# A minibinder against the flagellar assembly protein FliW

The target is the flagellar assembly protein FliW from Sporomusaceae, or possibly one domain of it.

Target sequence: MKIQSTRFGELNVSEDDVIYFSKGLPGFAEEQRFALLPQGEESPFFFLQSTQDPNLTFLLVDPFSFFKEYHFEIDDKLVVQLGLSSEQPPMALCIVNVPQGKTQDMTANLSAPIIINRFARLGRQVVLTDTSYSLRQRLYLSKEEGGQ

Starting design, a minibinder of 94 residues: LSKAQKRRRRITKELIKVIIMLRIEEQAEEGQRVFVESVTSTKDPDEDDDIYDFEAKSRVETDDDDDGSGRRTTEYRTQKFRAYDGGRRLEQIQ

The starting design lays its first helix across a largely hydrophobic surface. Binder I11 rests on target S65 and F66, L15 on target F45, F66, M106 and Y140, V18 on target Q39, F45 and L59, and M21 on target F47. Alongside them, binder E14 meets target S43 and P44, while I19 and L22 meet target T103. Binder E25 forms a salt bridge with target R7, and binder F35, on the first strand, covers target R7, F8 and G9. Binder G87 and R88 add hydrogen bonds to target Y140 and L141.

All structures here are computed, and each outcome is inferred from a model's assessment of the predicted interface, not measured. Each candidate is built from and compared with the template, the best design so far, and its substitutions are kept only if it ranks better. Residues belong to the binder unless marked as the target's.

1. R8H, in the first helix, ranks about the same as the starting design. Neither arginine nor histidine holds a steady contact with the target, so shortening the side chain and removing most of its charge appears to matter little in this pose.

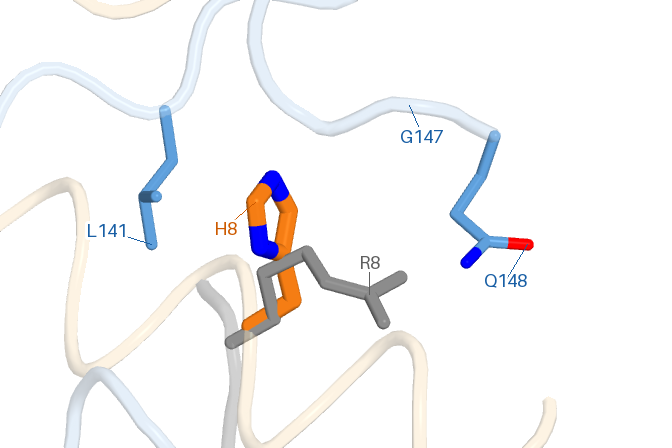
R8H near target L141, G147 and Q148, with the old side chain in gray, the new one in orange and the target's residues in blue. Here and below, any dashes link polar atoms that lie close in one sampled model; some don't hold up in repeat predictions, and the text doesn't count them.

2. Q5E, near the start of the same helix, ranks better and gives a new template. Neither residue touches the target consistently, and the hydrogen bonds from G87 and R88 to target Y140 and L141 disappear, so the contacts do not explain the gain. One possibility is that a negative charge suits the amino end of a helix rich in lysine and arginine.

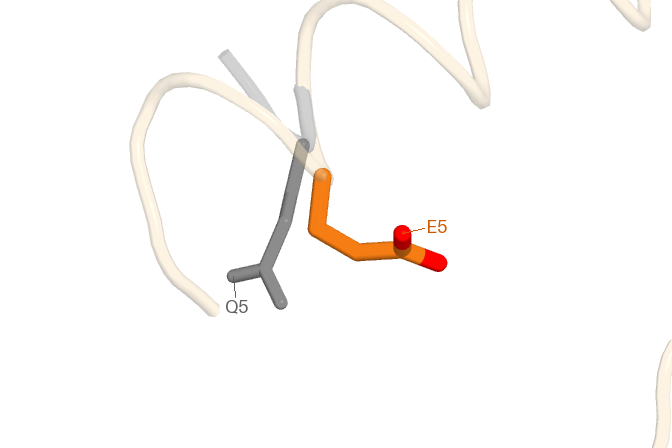
Q5E, with no target residue close enough to be drawn.

3. With R7F, V18M and R23E in the first helix and R88Q in the fourth strand, the candidate ranks better. F7 lies against target S65, where arginine had bonded to the backbone. The longer, flexible M18 keeps valine's partners and also reaches target F47. E23 touches and hydrogen-bonds to target T103, whereas R23 had no steady partner. Q88 only brushes target Y140, on which arginine had rested. Elsewhere, R10 and E14 engage target E42, and I19 leaves target T103 and Y140. Fuller hydrophobic packing and new hydrogen bonds plausibly help, but no single substitution can take the credit. All four join Q5E in the template.

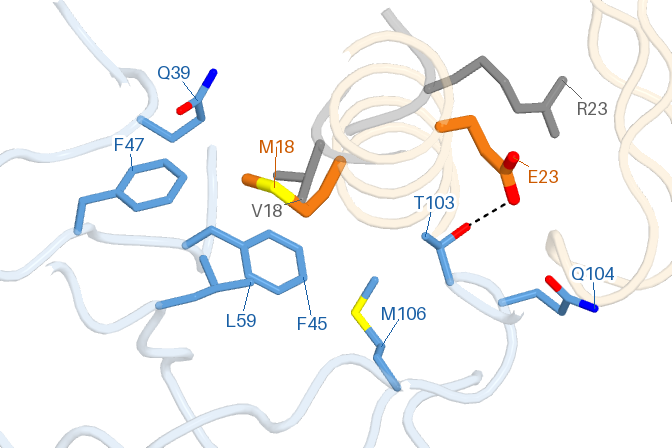
V18M and R23E with target Q39, F45, F47, L59 and T103.

4. The substitution L15F, in the middle of the helix's contact face, ranks worse. Phenylalanine retains leucine's contacts with target F45, F66, L139 and Y140 and adds target M106. However, R8 and I11 lose target L141, and I19 changes partners. The rigid ring may be too bulky to fit without disturbing its neighbors.

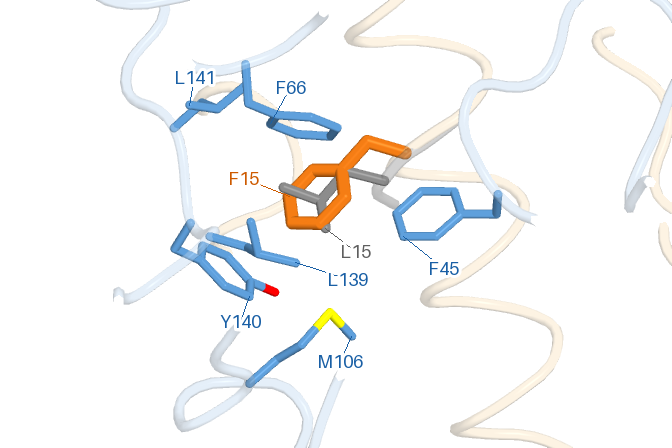
L15F among target F45, F66, M106, L139 and Y140.

5. G86A, in the loop before the fourth strand, leaves the ranking essentially unchanged. The added methyl group meets target Y140, Q88 gains a hydrogen bond to target R138, and L15 reaches target M106. These extra contacts bring no evident advantage, and the template keeps glycine.

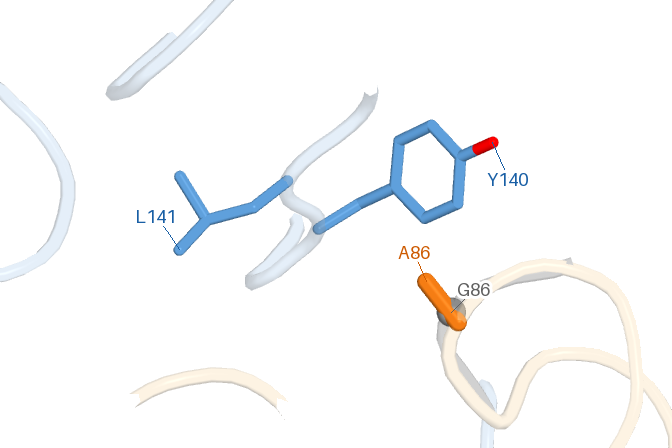
G86A beside target Y140 and L141.

6. A candidate combining L15V, E23V and E26N in the helix with G87N in a loop ranks far worse. It cannot be placed reliably on the target, so its contacts are unknown. In the template, L15 fills a hydrophobic site, E23 bonds to target T103, E26 bonds to the backbone of target G101, and G87 grazes target Q104. Shorter helix side chains could forfeit those interactions, and valine favors helices less, but the causes cannot be separated.

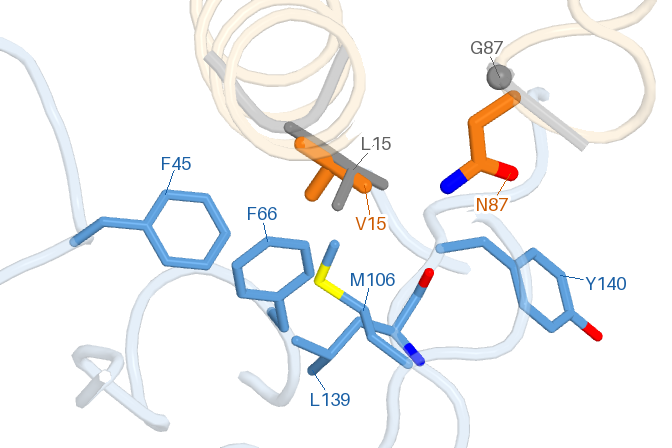
L15V and G87N laid onto the earlier design's pose, with target F45, F66, M106, L139 and Y140.

7. E14Q ranks far worse. At this helix position, glutamine still lies against target S43 and P44 but no longer against target E42. The hydrogen bonds from R10 and E26 to the backbone of target E42 and G101 also go. Since the side chain hardly changes in size, its charge seems important, perhaps because it positions R10 one turn away.

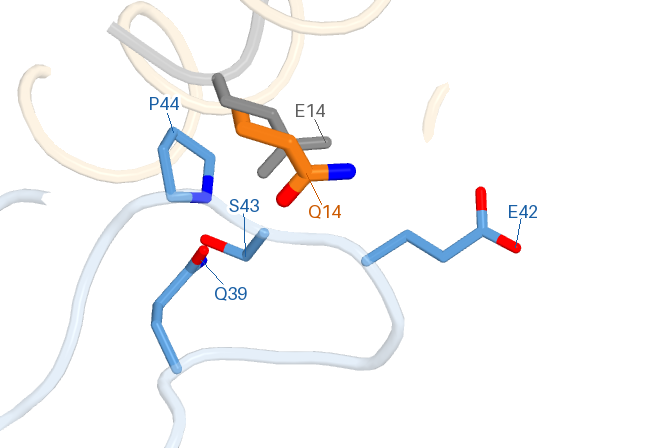
E14Q beside target Q39, E42, S43 and P44.

8. On the first strand, F35S gives a candidate that ranks far worse. Phenylalanine rests against target F8, whereas the small, polar serine finds no lasting partner. A new contact between M21 and target Q39 does not compensate. The aromatic pair probably provides an anchor outside the helix, though the ring may also support the binder's own fold.

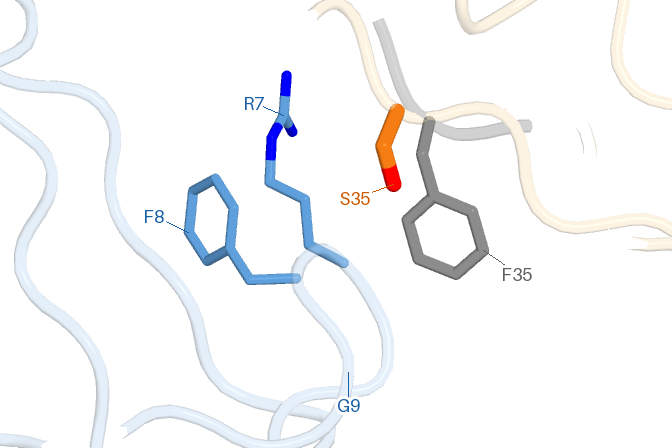
F35S facing target R7, F8 and G9.

9. The candidate carrying E23T ranks worse. Threonine preserves the hydrogen bond from the helix to target T103 but loses glutamate's packing against that residue. A hydrogen bond alone thus seems insufficient, and glutamate's greater reach or better fit to a helix may be what counts.

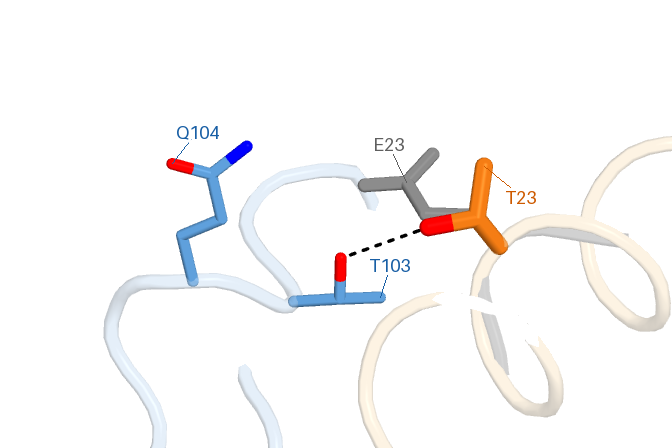
E23T beside target T103 and Q104.

10. Together, R8H, I19R and I20V in the helix and Q88R in the fourth strand rank worse. In this template, unlike the starting design, R8 lies along target L141 and K143, and histidine only skims the former. R19 keeps target Q104 and adds a hydrogen bond to target T103, R88 meets target S142, and position 20 stays out of contact. Meanwhile, L22 loses target V98 and E26 loses its bond to target G101. The losses may outweigh the gains, although no one substitution can be blamed.

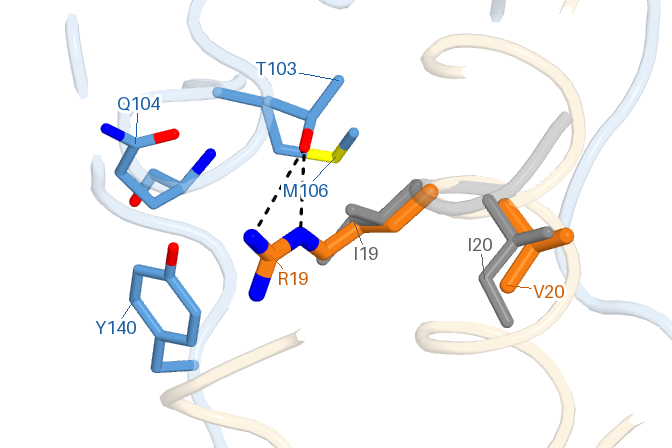
I19R and I20V with target T103, Q104, M106 and Y140.

11. The helix substitutions R8E, M18V, I19L and E23K rank far worse as a group. Both charge reversals leave their side chains without steady partners, giving up target L141 and K143 at position 8 and target T103 at position 23. V18 falls short of target F47, and L19 trades target Q104 for target T103 and M106. The whole pose shifts, which suggests that several supports along the helix have been disturbed at once.

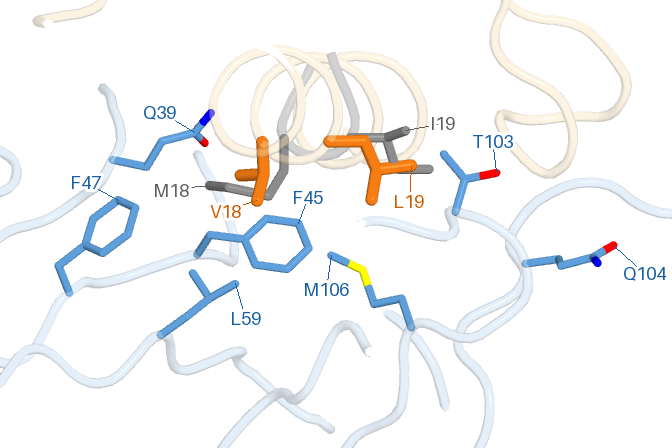
M18V and I19L with target F45, F47, L59, T103, Q104 and M106.

12. When the helix carries L15Y, M18V, M21N and E26L, the candidate ranks far worse. No dependable pose emerges, so any explanation rests on the template. Tyrosine would bring bulk and a hydroxyl into leucine's hydrophobic site, both methionines that touch target F47 are replaced by shorter residues, and the L26 side chain cannot hydrogen-bond to target G101. Any of these could contribute.

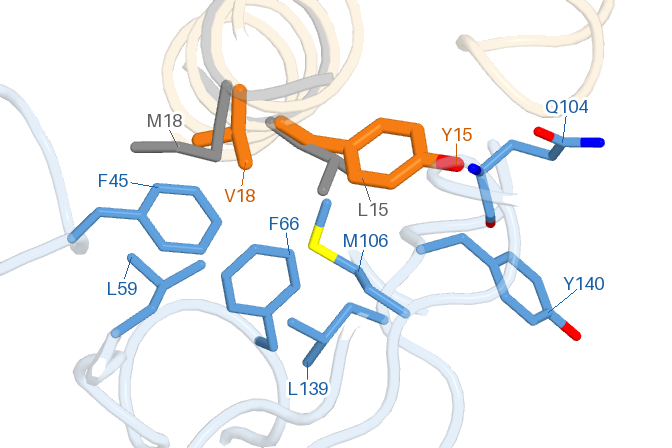
L15Y and M18V laid onto the earlier design's pose, with target F45, L59, F66, M106 and Y140.

13. R8A, R10K, M18L and E23L, all in the helix, rank far worse in combination. A8 and L23 lose their hold on the target. K10 forms a salt bridge with target E42 in place of arginine's bond to its backbone. L18 keeps target F45 and L59 and gains target M106, but misses target Q39 and F47. Even conservative exchanges therefore alter the partners reached, though their individual costs are unknown.

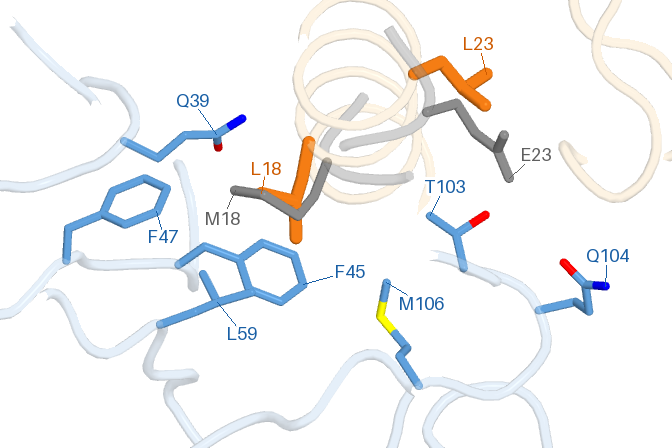
M18L and E23L with target Q39, F45, F47, L59, T103 and M106.

14. Toward the far end of the helix, E26Y ranks worse. Tyrosine leans on target T103 instead of bonding to the backbone of target G101. At the other end, R8 and I11 lose target L141, and R10 loses its bond to target E42. Although I19 and F35 gain contacts, a carboxylate appears to suit this target loop better than a ring does.

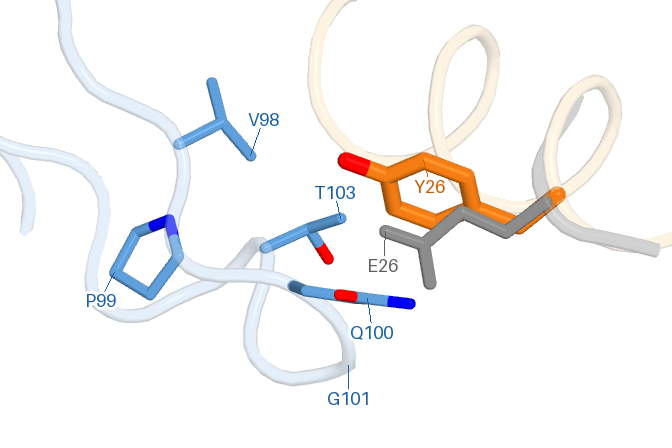
E26Y beside target V98, P99, Q100, G101 and T103.

15. With R10Y, the candidate ranks far worse. Tyrosine both touches target E42 and bonds to its backbone, as arginine does, so the local contacts do not account for the drop. Elsewhere on the helix, E14 loses target E42, and R8 and I11 lose target L141. A positive charge may be useful between this acidic target loop and the binder's own E14.

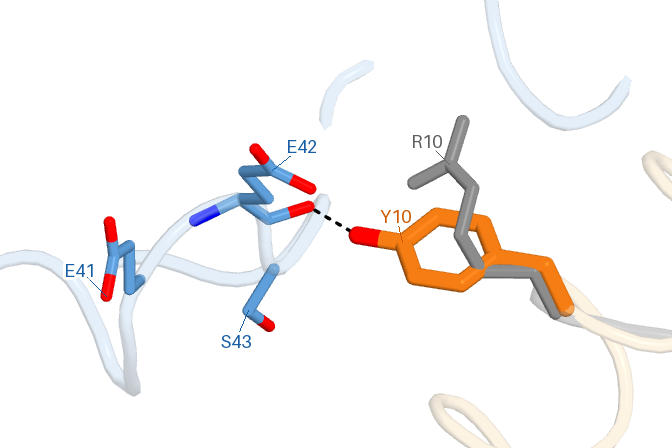
R10Y beside target E41, E42 and S43.

16. R8Y, I19L and E25Q in the helix, joined by Q88N in the fourth strand, rank far worse. Y8 bonds to the backbone of target L141 but gives up target K143, and L19 moves from target Q104 to target T103 and M106. Q25 replaces the salt bridge to target R7 with a hydrogen bond and packing, while position 88 remains marginal. R10, I11 and E14 also lose contacts at target E42 and P44. The missing charge pair is a plausible cause, but it is not tested alone.

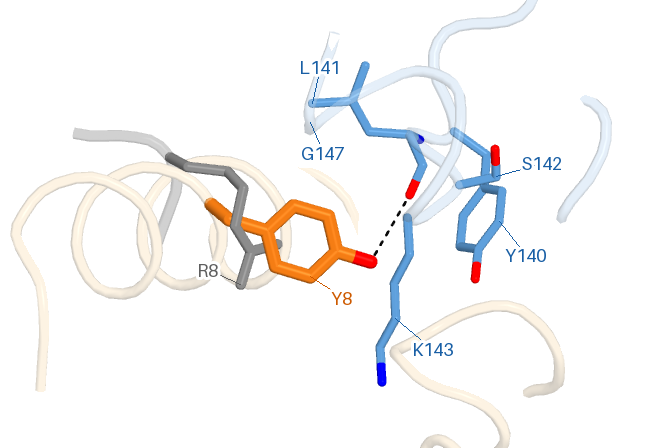
R8Y near target Y140, L141, S142 and K143.

17. E5Y ranks worse than the template. Glutamate lightly touches target K143 from the start of the helix, while tyrosine makes no steady contact. G87 and Q88 gain backbone hydrogen bonds to target Y140, but R8 and I11 lose target L141, and E14 loses target E42. As with Q5E, the result suggests a benefit from negative charge here, through helix stability or attraction to the target's lysine.

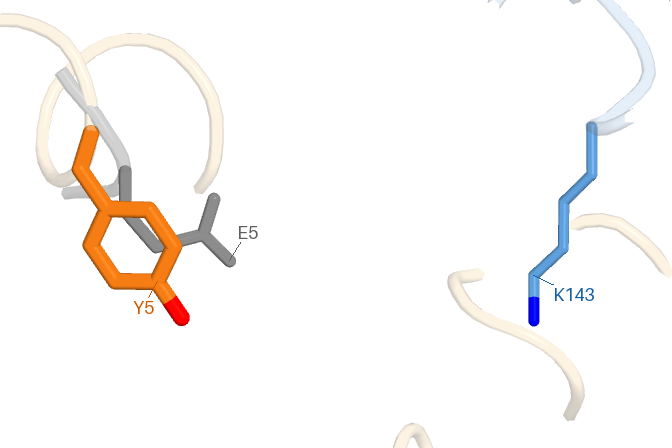
E5Y near target K143.

18. The E26P candidate ranks worse. Proline cannot reproduce glutamate's hydrogen bond to target G101 and finds no other partner. R8 also loses target L141, and M18 loses target Q39. The missing bond is shared with E26Y, and proline may additionally distort the helix.

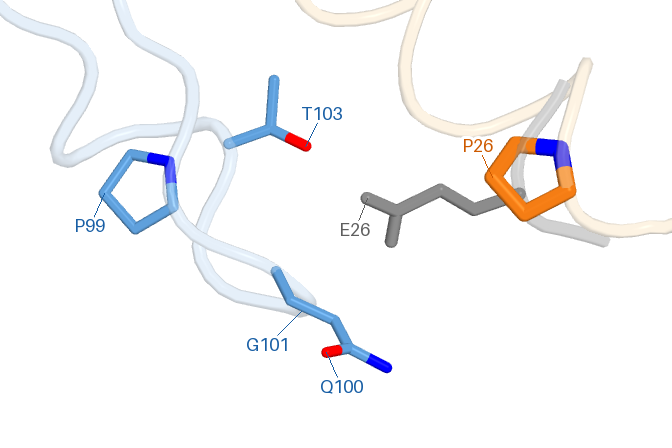
E26P beside target P99, Q100, G101 and T103.

The best design overall is candidate 3, which carries Q5E, R7F, V18M, R23E and R88Q. It ranks far better than the starting design, and its interface is predicted with confidence.

Final sequence: LSKAEKFRRRITKELIKMIIMLEIEEQAEEGQRVFVESVTSTKDPDEDDDIYDFEAKSRVETDDDDDGSGRRTTEYRTQKFRAYDGGQRLEQIQ

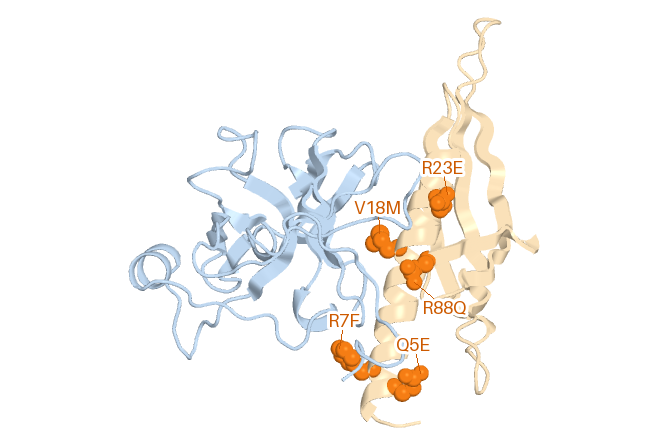
The whole final complex, with the target in pale blue, the binder in pale orange and the side chains that differ from the start as orange spheres.

Against FliW, the predictions favor a helix with an aliphatic face, formed by I11, L15, M18, M21 and L22, over target F45, F47, L59, F66 and the adjoining loops. Leucine suits position 15 better than phenylalanine. At position 18, methionine reaches target F47 where valine and leucine do not, although it is only ever changed alongside other residues. Outside the helix, the models favor an aromatic F35 against target F8.

Around this face, they favor long, charged side chains: R10 and E14 at the loop around target E42, E23 at target T103, E26 at the backbone of target G101, and E5 near the start of the helix. Single substitutions support each of these choices. R8 against target L141 and K143, and E25 paired with target R7, have support only from combined changes.

The predictions argue against aromatic rings at positions 5, 10, 15 and 26, and against neutralizing E14, shortening E23, replacing F35 with a small polar residue or putting proline at 26. They do not reliably reward extra contacts from residues 86 to 88, and tend to prefer designs that keep the helix engaged along its whole length.